An arginine projects from an exposed β-strand on the target, a bacterial transcriptional regulator of the Lrp/AsnC family. Beside that strand runs a helix bearing both polar and hydrophobic side chains, and together they form the site for a 93-residue minibinder. All structures here are models, and every change in binding is a prediction rather than a measurement.

Target sequence: MDDLDVTLIGLFAAEPRIGVLEASRRLGVARGTVQARLDKLVARGVITGWGPDLDPEALGYPVTAFLTLEIRQGSGHDSVAAHLARIAEVLEAFTITGAGDMWCRVVARSNTDLQRVIDLVLGDEGIVRSTTVIALARQVPYRVLPLARA

Starting binder: GRRAVEAQLLSISQQADGHVIVSVQVPGMTEPVTFAMKRGEVSDEMLENLGDPEYLRMLIERTQRFLDEHPDDRDADEARRGLPNLRALAAEQ

In silico complex, binder last:
Amino acid sequence: MDDLDVTLIGLFAAEPRIGVLEASRRLGVARGTVQARLDKLVARGVITGWGPDLDPEALGYPVTAFLTLEIRQGSGHDSVAAHLARIAEVLEAFTITGAGDMWCRVVARSNTDLQRVIDLVLGDEGIVRSTTVIALARQVPYRVLPLARA
Amino acid sequence: GRRAVEAQLLSISQQADGHVIVSVQVPGMTEPVTFAMKRGEVSDEMLENLGDPEYLRMLIERTQRFLDEHPDDRDADEARRGLPNLRALAAEQ
């Protein structure tokens, strides 16, 4: 990834609606060059999407919690993953090392609603225990852009 | 009872077979209180009721019963450590 690629990533992150023509004028490069570079970044998987960024709290989900799941010995991880993927409040999940078998980031509308989400997660026979901790304050928001500038 | 102060839910350990162990930070206490609950009882109302002495006595009884019936449960050590804090909270009410 070269300096032009880094500049384009930064520009479109800051001004996602700018468009290829205005980006080319701003950077002093041909419109075709801008389009080809963006296409390469997409094809290489550096740019994974163009959607808006969304805030769960603004969507009515102010509670964030982290779940560690213990999976029944002999259960298929693919089946558990498919179950978790059907729960809208499960924002991401990983198979992990250390204590527990899987880790999830979840959101909820309240502490009462969090109990409902935990019950949904435990609705799969392969999950024998959920241990939940509550996010108190967001100290660093999730972001990837600084990695493009490293 | 009386209205609870602004308590903060810290953790929930829930087994698929239904018992639930909860830890809460209560303003004014240096250590969390820990207690046993039934499935479906963790709520904002539960946090508000932590200022009610009758509710706290019920939680103490349930937590003691959990420890008596499940002394080797993975959550038993945490409940055992947190029960004195729950009793201290009840004594302050």

The binder's first strand pairs with the target's, with backbone hydrogen bonds from binder L10, I12 and Q14 to target I134, T132 and S130, continued by binder A16 to target V128. Binder R39 and V42 to D44 lie against the target helix, while binder R74 and D75 meet the arginine, target R129. Each round makes a replacement in the current lead, initially this design, and is judged against it.

Round 1 makes I12T in the binder's first strand, and predicted affinity decreases. The isoleucine packs against target I118 on the helix. Threonine keeps the backbone hydrogen bond to target T132 but gives up that packing, probably because it is shorter and presents a hydroxyl to a hydrophobic neighbor.

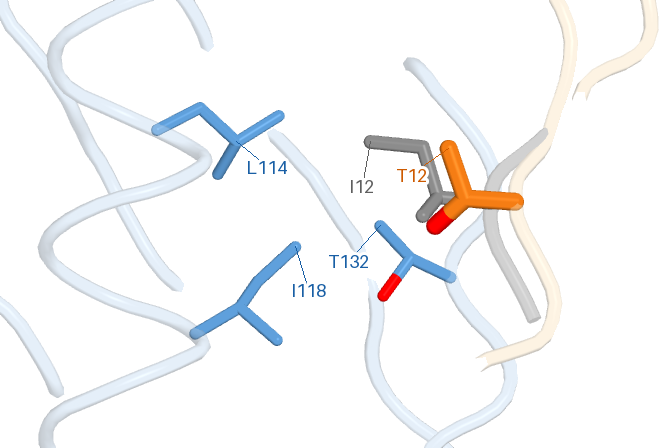
I12T near target L114, I118 and T132, with the old side chain in gray, the new one in orange and target residues in blue. Throughout, dashed lines are the polar contacts of just the one model drawn; the text counts only contacts that most of the models share.

Round 2 tries S11T, one place earlier in the strand, and the ranking is essentially unchanged. Serine and threonine both only graze target T132 and V133, so the added methyl group finds little to do. The current lead keeps its serine.

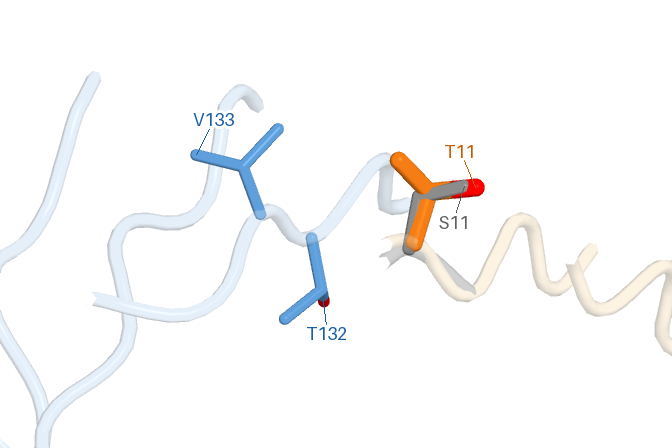
S11T beside target T132 and V133.

Round 3 brings S13V, which is expected to enhance affinity. The serine hydrogen-bonds to target R129, whereas valine merely brushes target R129, S130 and T131, so the contacts do not explain the gain. One possibility is that β-branched valine favors the extended shape this strand needs for pairing. The variant becomes the current lead.

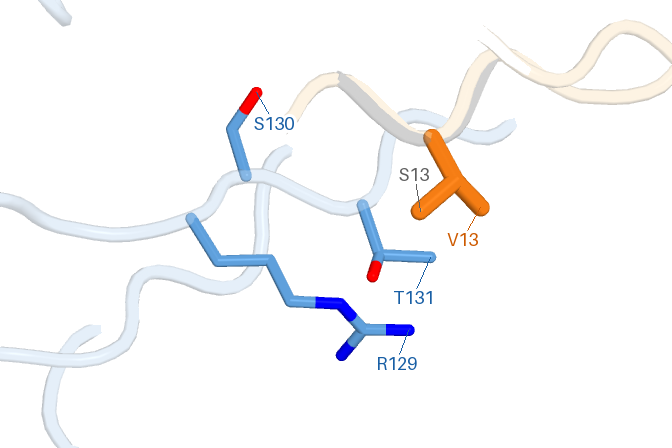
S13V with target R129, S130 and T131.

In round 4, L47F in the binder's first helix ranks lower. Phenylalanine packs against target N111, which leucine hardly reaches, but N111 loses its packing with binder L9 and its hydrogen bond to binder D44. The rigid ring seems to win its contact at the expense of more useful ones.

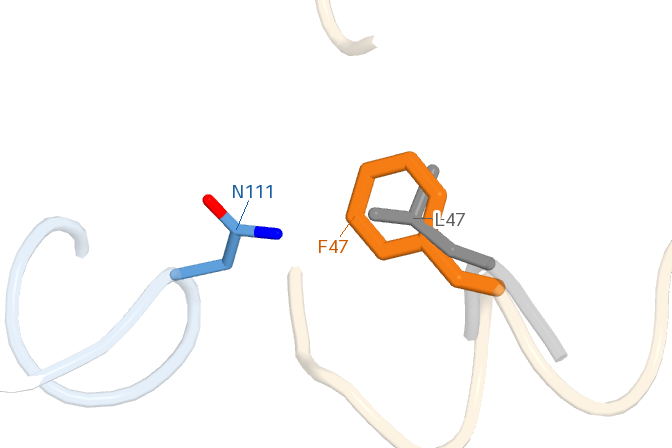
L47F next to target N111.

Round 5 tests A16M, in the loop after the first strand, and predicted affinity holds about level. Methionine retains alanine's backbone hydrogen bond and packing with target V128 and also reaches target E125. That extra contact at the rim brings no evident benefit, and alanine stays.

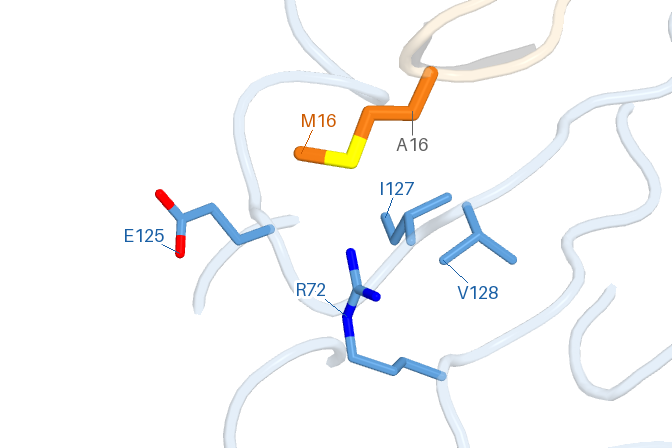
A16M among target R72, E125, I127 and V128.

The round 6 replacement, D75Y in the binder's third helix, is predicted to destabilize the complex greatly. Aspartate forms a salt bridge with target R129. Tyrosine instead packs on that arginine and hydrogen-bonds to target T131, and binder V13 now packs on R129 too. These contacts apparently cannot substitute for the negative charge, perhaps because binder R74 places another positive charge close to R129.

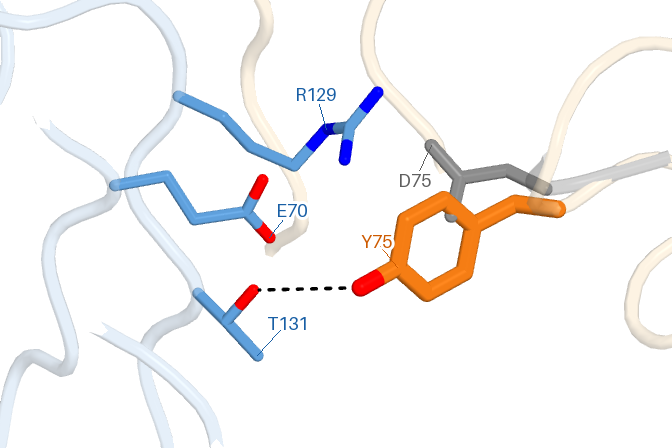
D75Y with target E70, R129 and T131.

With V20Q in round 7, predicted affinity increases. Valine, on the binder's second strand, has no lasting contact with the target, while the longer, polar glutamine hydrogen-bonds to target Q115. The backbone of binder E41 also gains a bond to Q115, and binder D44 adds bonds to target S110 and the backbone of target N111.

In exchange, binder I12 no longer packs on target I118, binder Q15 eases off target R129, and the salt bridge from binder R39 to target D119 disappears. The richer hydrogen bonding along the target helix appears to outweigh these losses. The current lead now carries S13V/V20Q.

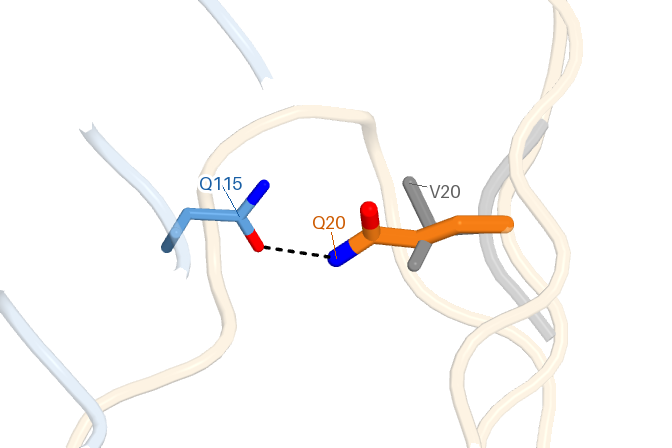
V20Q and target Q115.

Round 8 introduces Q14H in the first strand, a replacement expected to reduce affinity. Glutamine hydrogen-bonds to target Q115 and D119. Histidine makes neither bond, though it keeps the packing on target L122 and the backbone bond to target S130. Binder E41 also loses its bond to Q115, and binder R39 regains its salt bridge with D119. The ring probably cannot position its polar atoms as the flexible amide does.

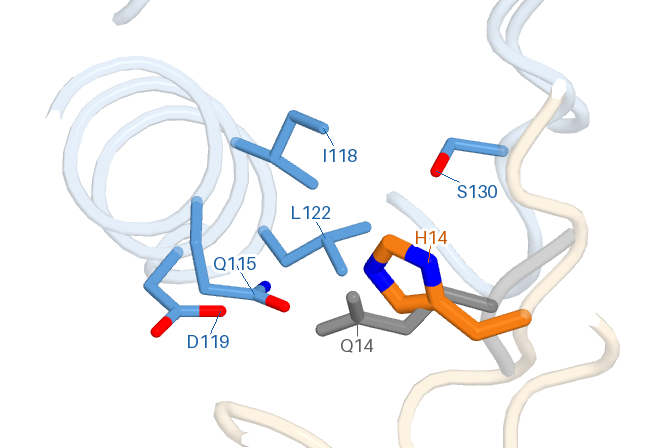
Q14H with target Q115, I118, D119, L122 and S130.

Round 9 makes I12Y, and the variant ranks lower. In the current lead, the isoleucine's only steady contact is its backbone bond to target T132. Tyrosine keeps this and packs on target I118 and T132, while binder S11 and V13 gain packing on target V133 and R129, respectively. However, the bond from binder E41 to target Q115 is lost. Taken with threonine, this suggests that the position suits a medium-sized aliphatic side chain.

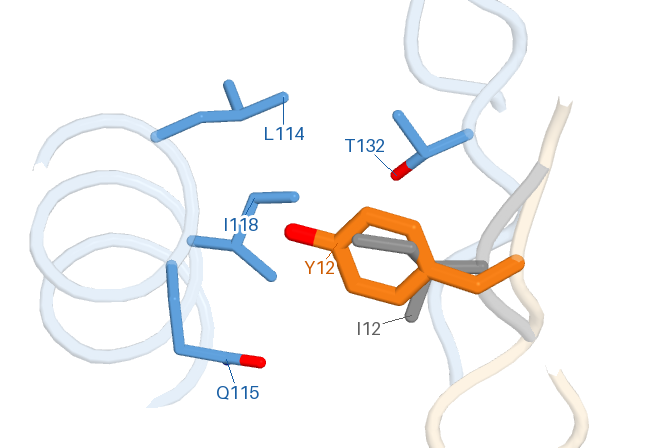
I12Y among target L114, Q115, I118 and T132.

A16E, in round 10, leaves predicted affinity about where it was. Glutamate preserves alanine's contacts with target V128 and adds a salt bridge to target R72. An ion pair at the rim may barely repay the cost of displacing water from its charges. The replacement is not carried forward.

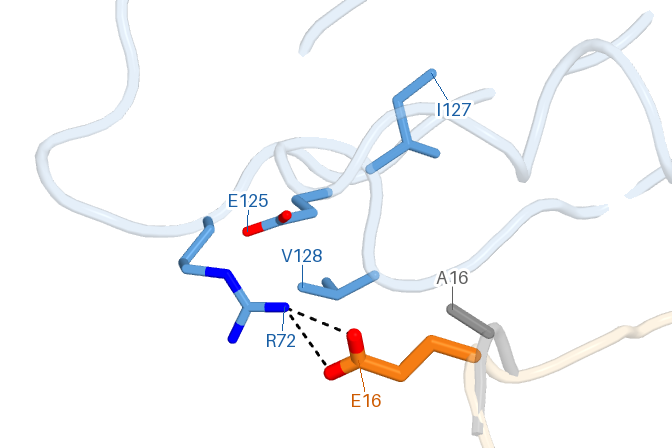
A16E among target R72, E125, I127 and V128.

Round 11 tries L47M, with no appreciable change in rank. Leucine packs on target N111 in the current lead, and methionine makes only glancing contact, so this packing seems to contribute little. Unlike phenylalanine, the flexible chain leaves the neighboring contacts intact. Leucine is retained.

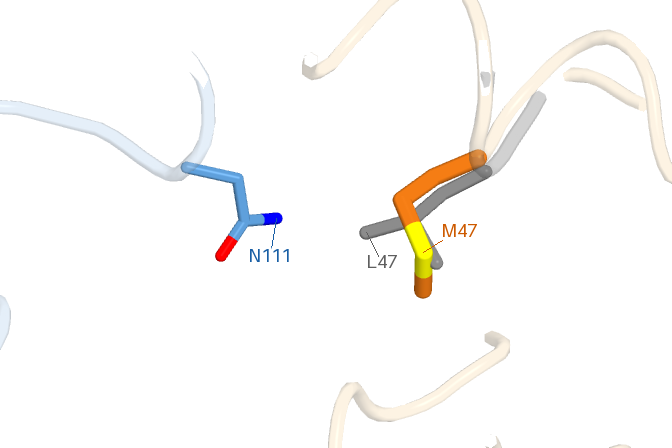
L47M next to target N111.

In round 12, Q14F is predicted to destabilize the complex. Phenylalanine maintains the packing on target L122 and the backbone bond to target S130, but cannot supply glutamine's hydrogen bonds to target Q115 and D119. Binder R39 engages D119 through a salt bridge and a bond to its backbone, without making up the difference. Histidine and phenylalanine lose the same side-chain bonds, which points to the glutamine amide as the valuable feature.

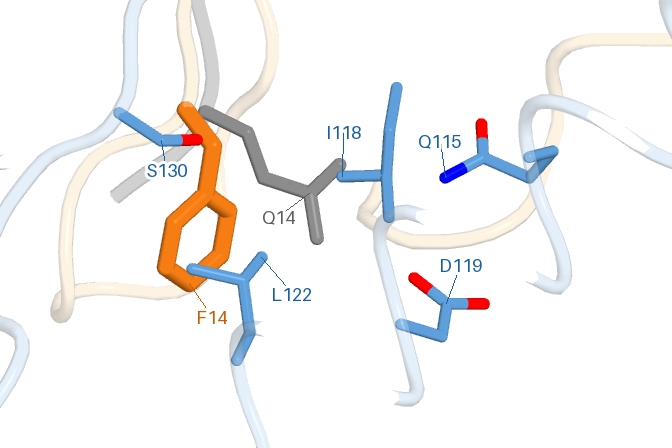
Q14F with target Q115, I118, D119, L122 and S130.

Round 13 places L9N near the start of the first strand, and predicted affinity decreases sharply. Leucine packs against target N111 and I134, bridging the helix and the strand. The asparagine variant yields no reliable bound structure, so its contacts cannot be read. A short polar group is plausibly a poor fit against the hydrophobic I134.

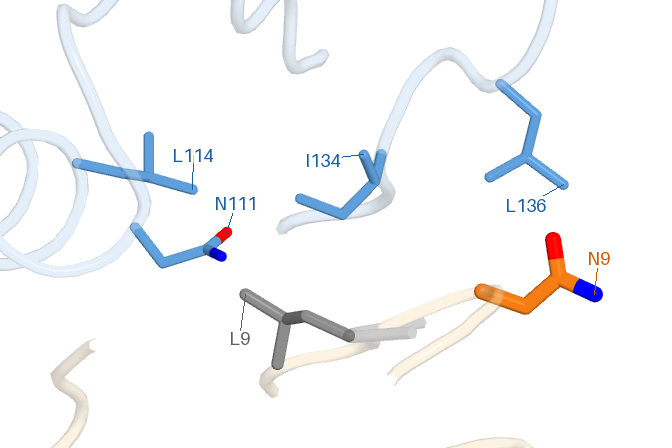
L9N, laid onto the earlier design's pose, with target N111, L114, I134 and L136.

L9H follows in round 14 and ranks far lower. Again the binder cannot be placed on the target with confidence. Histidine has more bulk than asparagine, but it is flat and polar, and presumably cannot reproduce leucine's packing on target N111 and I134.

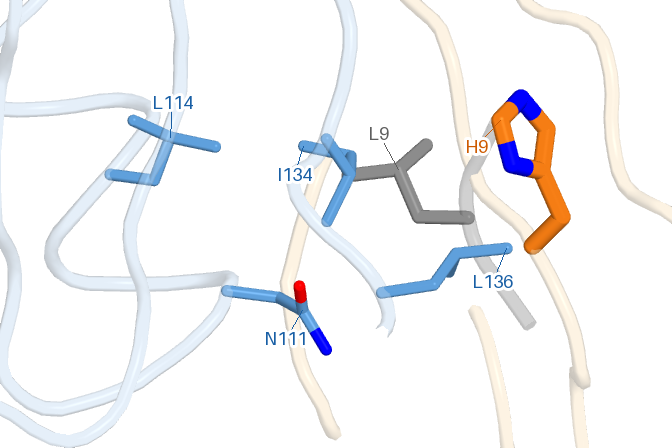
L9H, laid onto the earlier design's pose, with target N111, L114, I134 and L136.

Round 15 tests Q15R at the other end of the strand, and the expected affinity is much the same. Glutamine lightly touches target V128 and R129, and arginine only skims V128. Binder A16 loses its packing on V128 at no apparent cost, suggesting a tolerant stretch of the interface. The current lead stays as it is.

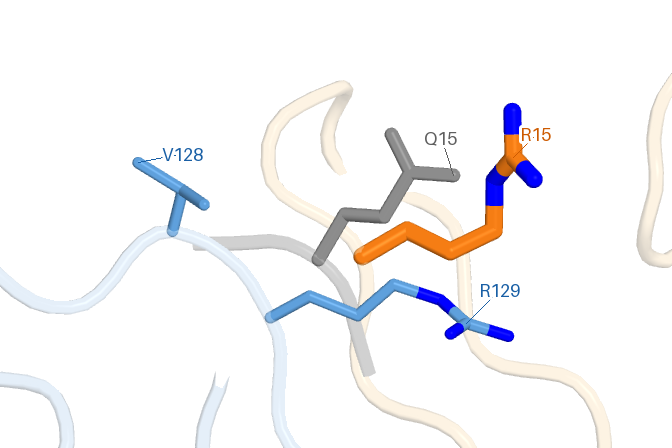
Q15R near target V128 and R129.

Round 16 makes D44G in the binder's first helix, which is expected to reduce affinity severely. Aspartate hydrogen-bonds to target S110, N111 and T112, including the backbone of N111, and packs on N111 as well. This is the start of the target helix, where exposed backbone NH groups and the helix dipole favor a carboxylate.

Glycine retains only the backbone bond to target T112. Binder E41 and V42 also lose their hold on target Q115, so the aspartate seems to secure the preceding binder loop too.

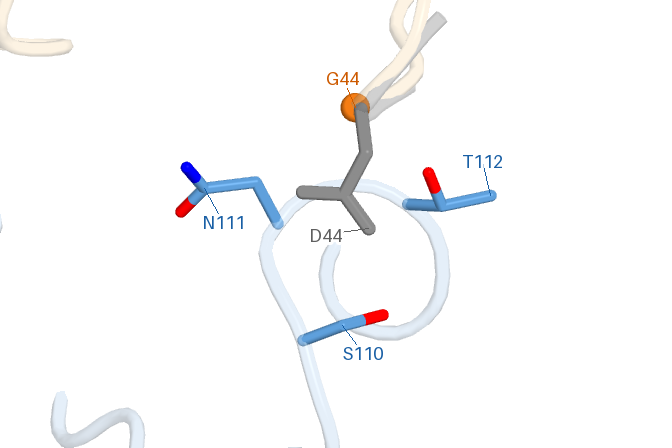
D44G with target S110, N111 and T112.

In round 17, L9G is predicted to destabilize the complex substantially. Leucine's packing on target N111 and I134 vanishes, and glycine only grazes target L136. Binder Q8 lets go of L136, and binder E41 and V42 lose their backbone bonds to target Q115. New contacts from binder L10, Q15 and R39 to target I134, R129 and D119, respectively, do not compensate. The interface appears to shift once leucine no longer fills its space.

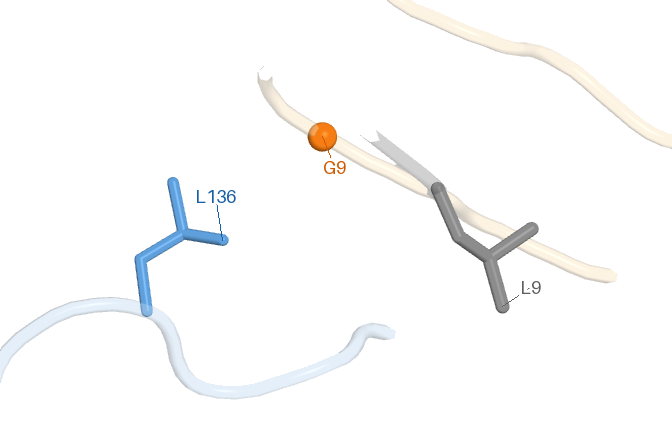
L9G near target L136, with the old binder laid onto the new pose.

Round 18 tries L9F, and predicted affinity decreases. Phenylalanine packs on target N111 but, unlike leucine, not on target I134. Binder L10 loses its backbone bond to I134, and binder D44 its bonds to target S110 and the N111 backbone, although binder I12 and Q14 gain packing on target I118, and binder V13 on target R129. The penalty is smaller than with asparagine, histidine or glycine, suggesting that hydrophobic bulk helps but leucine's shape matters too.

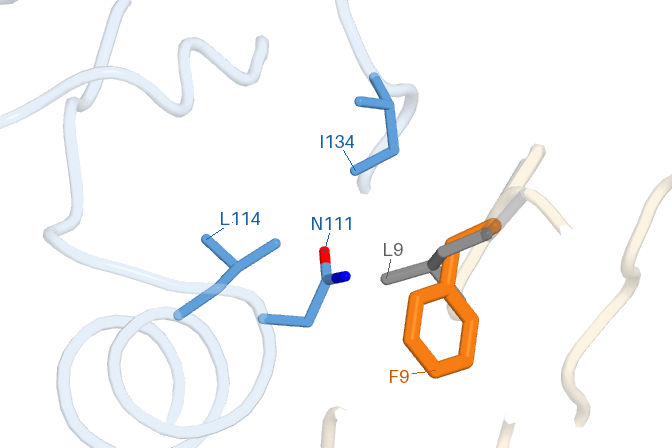
L9F with target N111, L114 and I134.

The best design overall is S13V/V20Q, which ranks far higher than the starting binder and has a confidently modelled interface.

Final binder: GRRAVEAQLLSIVQQADGHQIVSVQVPGMTEPVTFAMKRGEVSDEMLENLGDPEYLRMLIERTQRFLDEHPDDRDADEARRGLPNLRALAAEQ

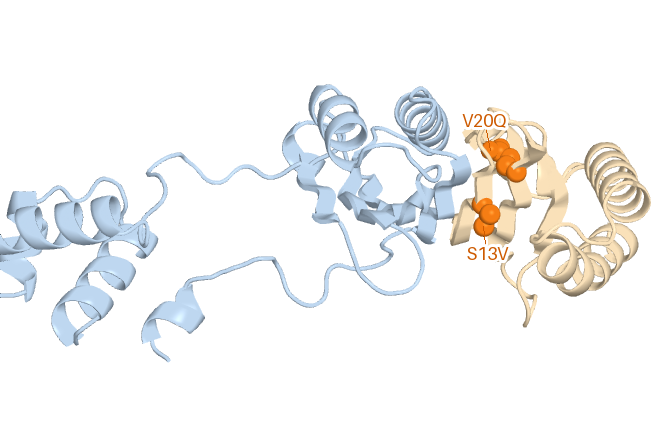
The whole final complex, with the target in pale blue, the binder in pale orange and side chains that differ from the start as orange spheres.

For this target, the predictions favor a binder strand that pairs with the backbone from target V128 to I134, supported by well-fitted side chains. Binder position 9 wants leucine against target N111 and I134, and position 12 does better with isoleucine than with a smaller polar or larger aromatic residue. Valine is preferred to serine at binder position 13, possibly for its strand propensity.

Along the target helix, the models favor polar partners: glutamine at binder position 14 for target Q115 and D119, glutamine at position 20 for Q115, and aspartate at position 44 for target S110 to T112. Target R129 is best met by a negative charge, supplied here by binder D75. Binder positions 11, 15 and 16 tolerate the replacements tried without a predicted gain, as does position 47 with methionine.

The predictions argue against polar residues or glycine at binder position 9, against removing either aspartate, and against the aromatic rings tried at binder positions 9, 12, 14, 47 and 75. Added contacts are not enough when they come at the cost of the strand pairing, the hydrogen bonds around target N111 and Q115, or the salt bridge to target R129.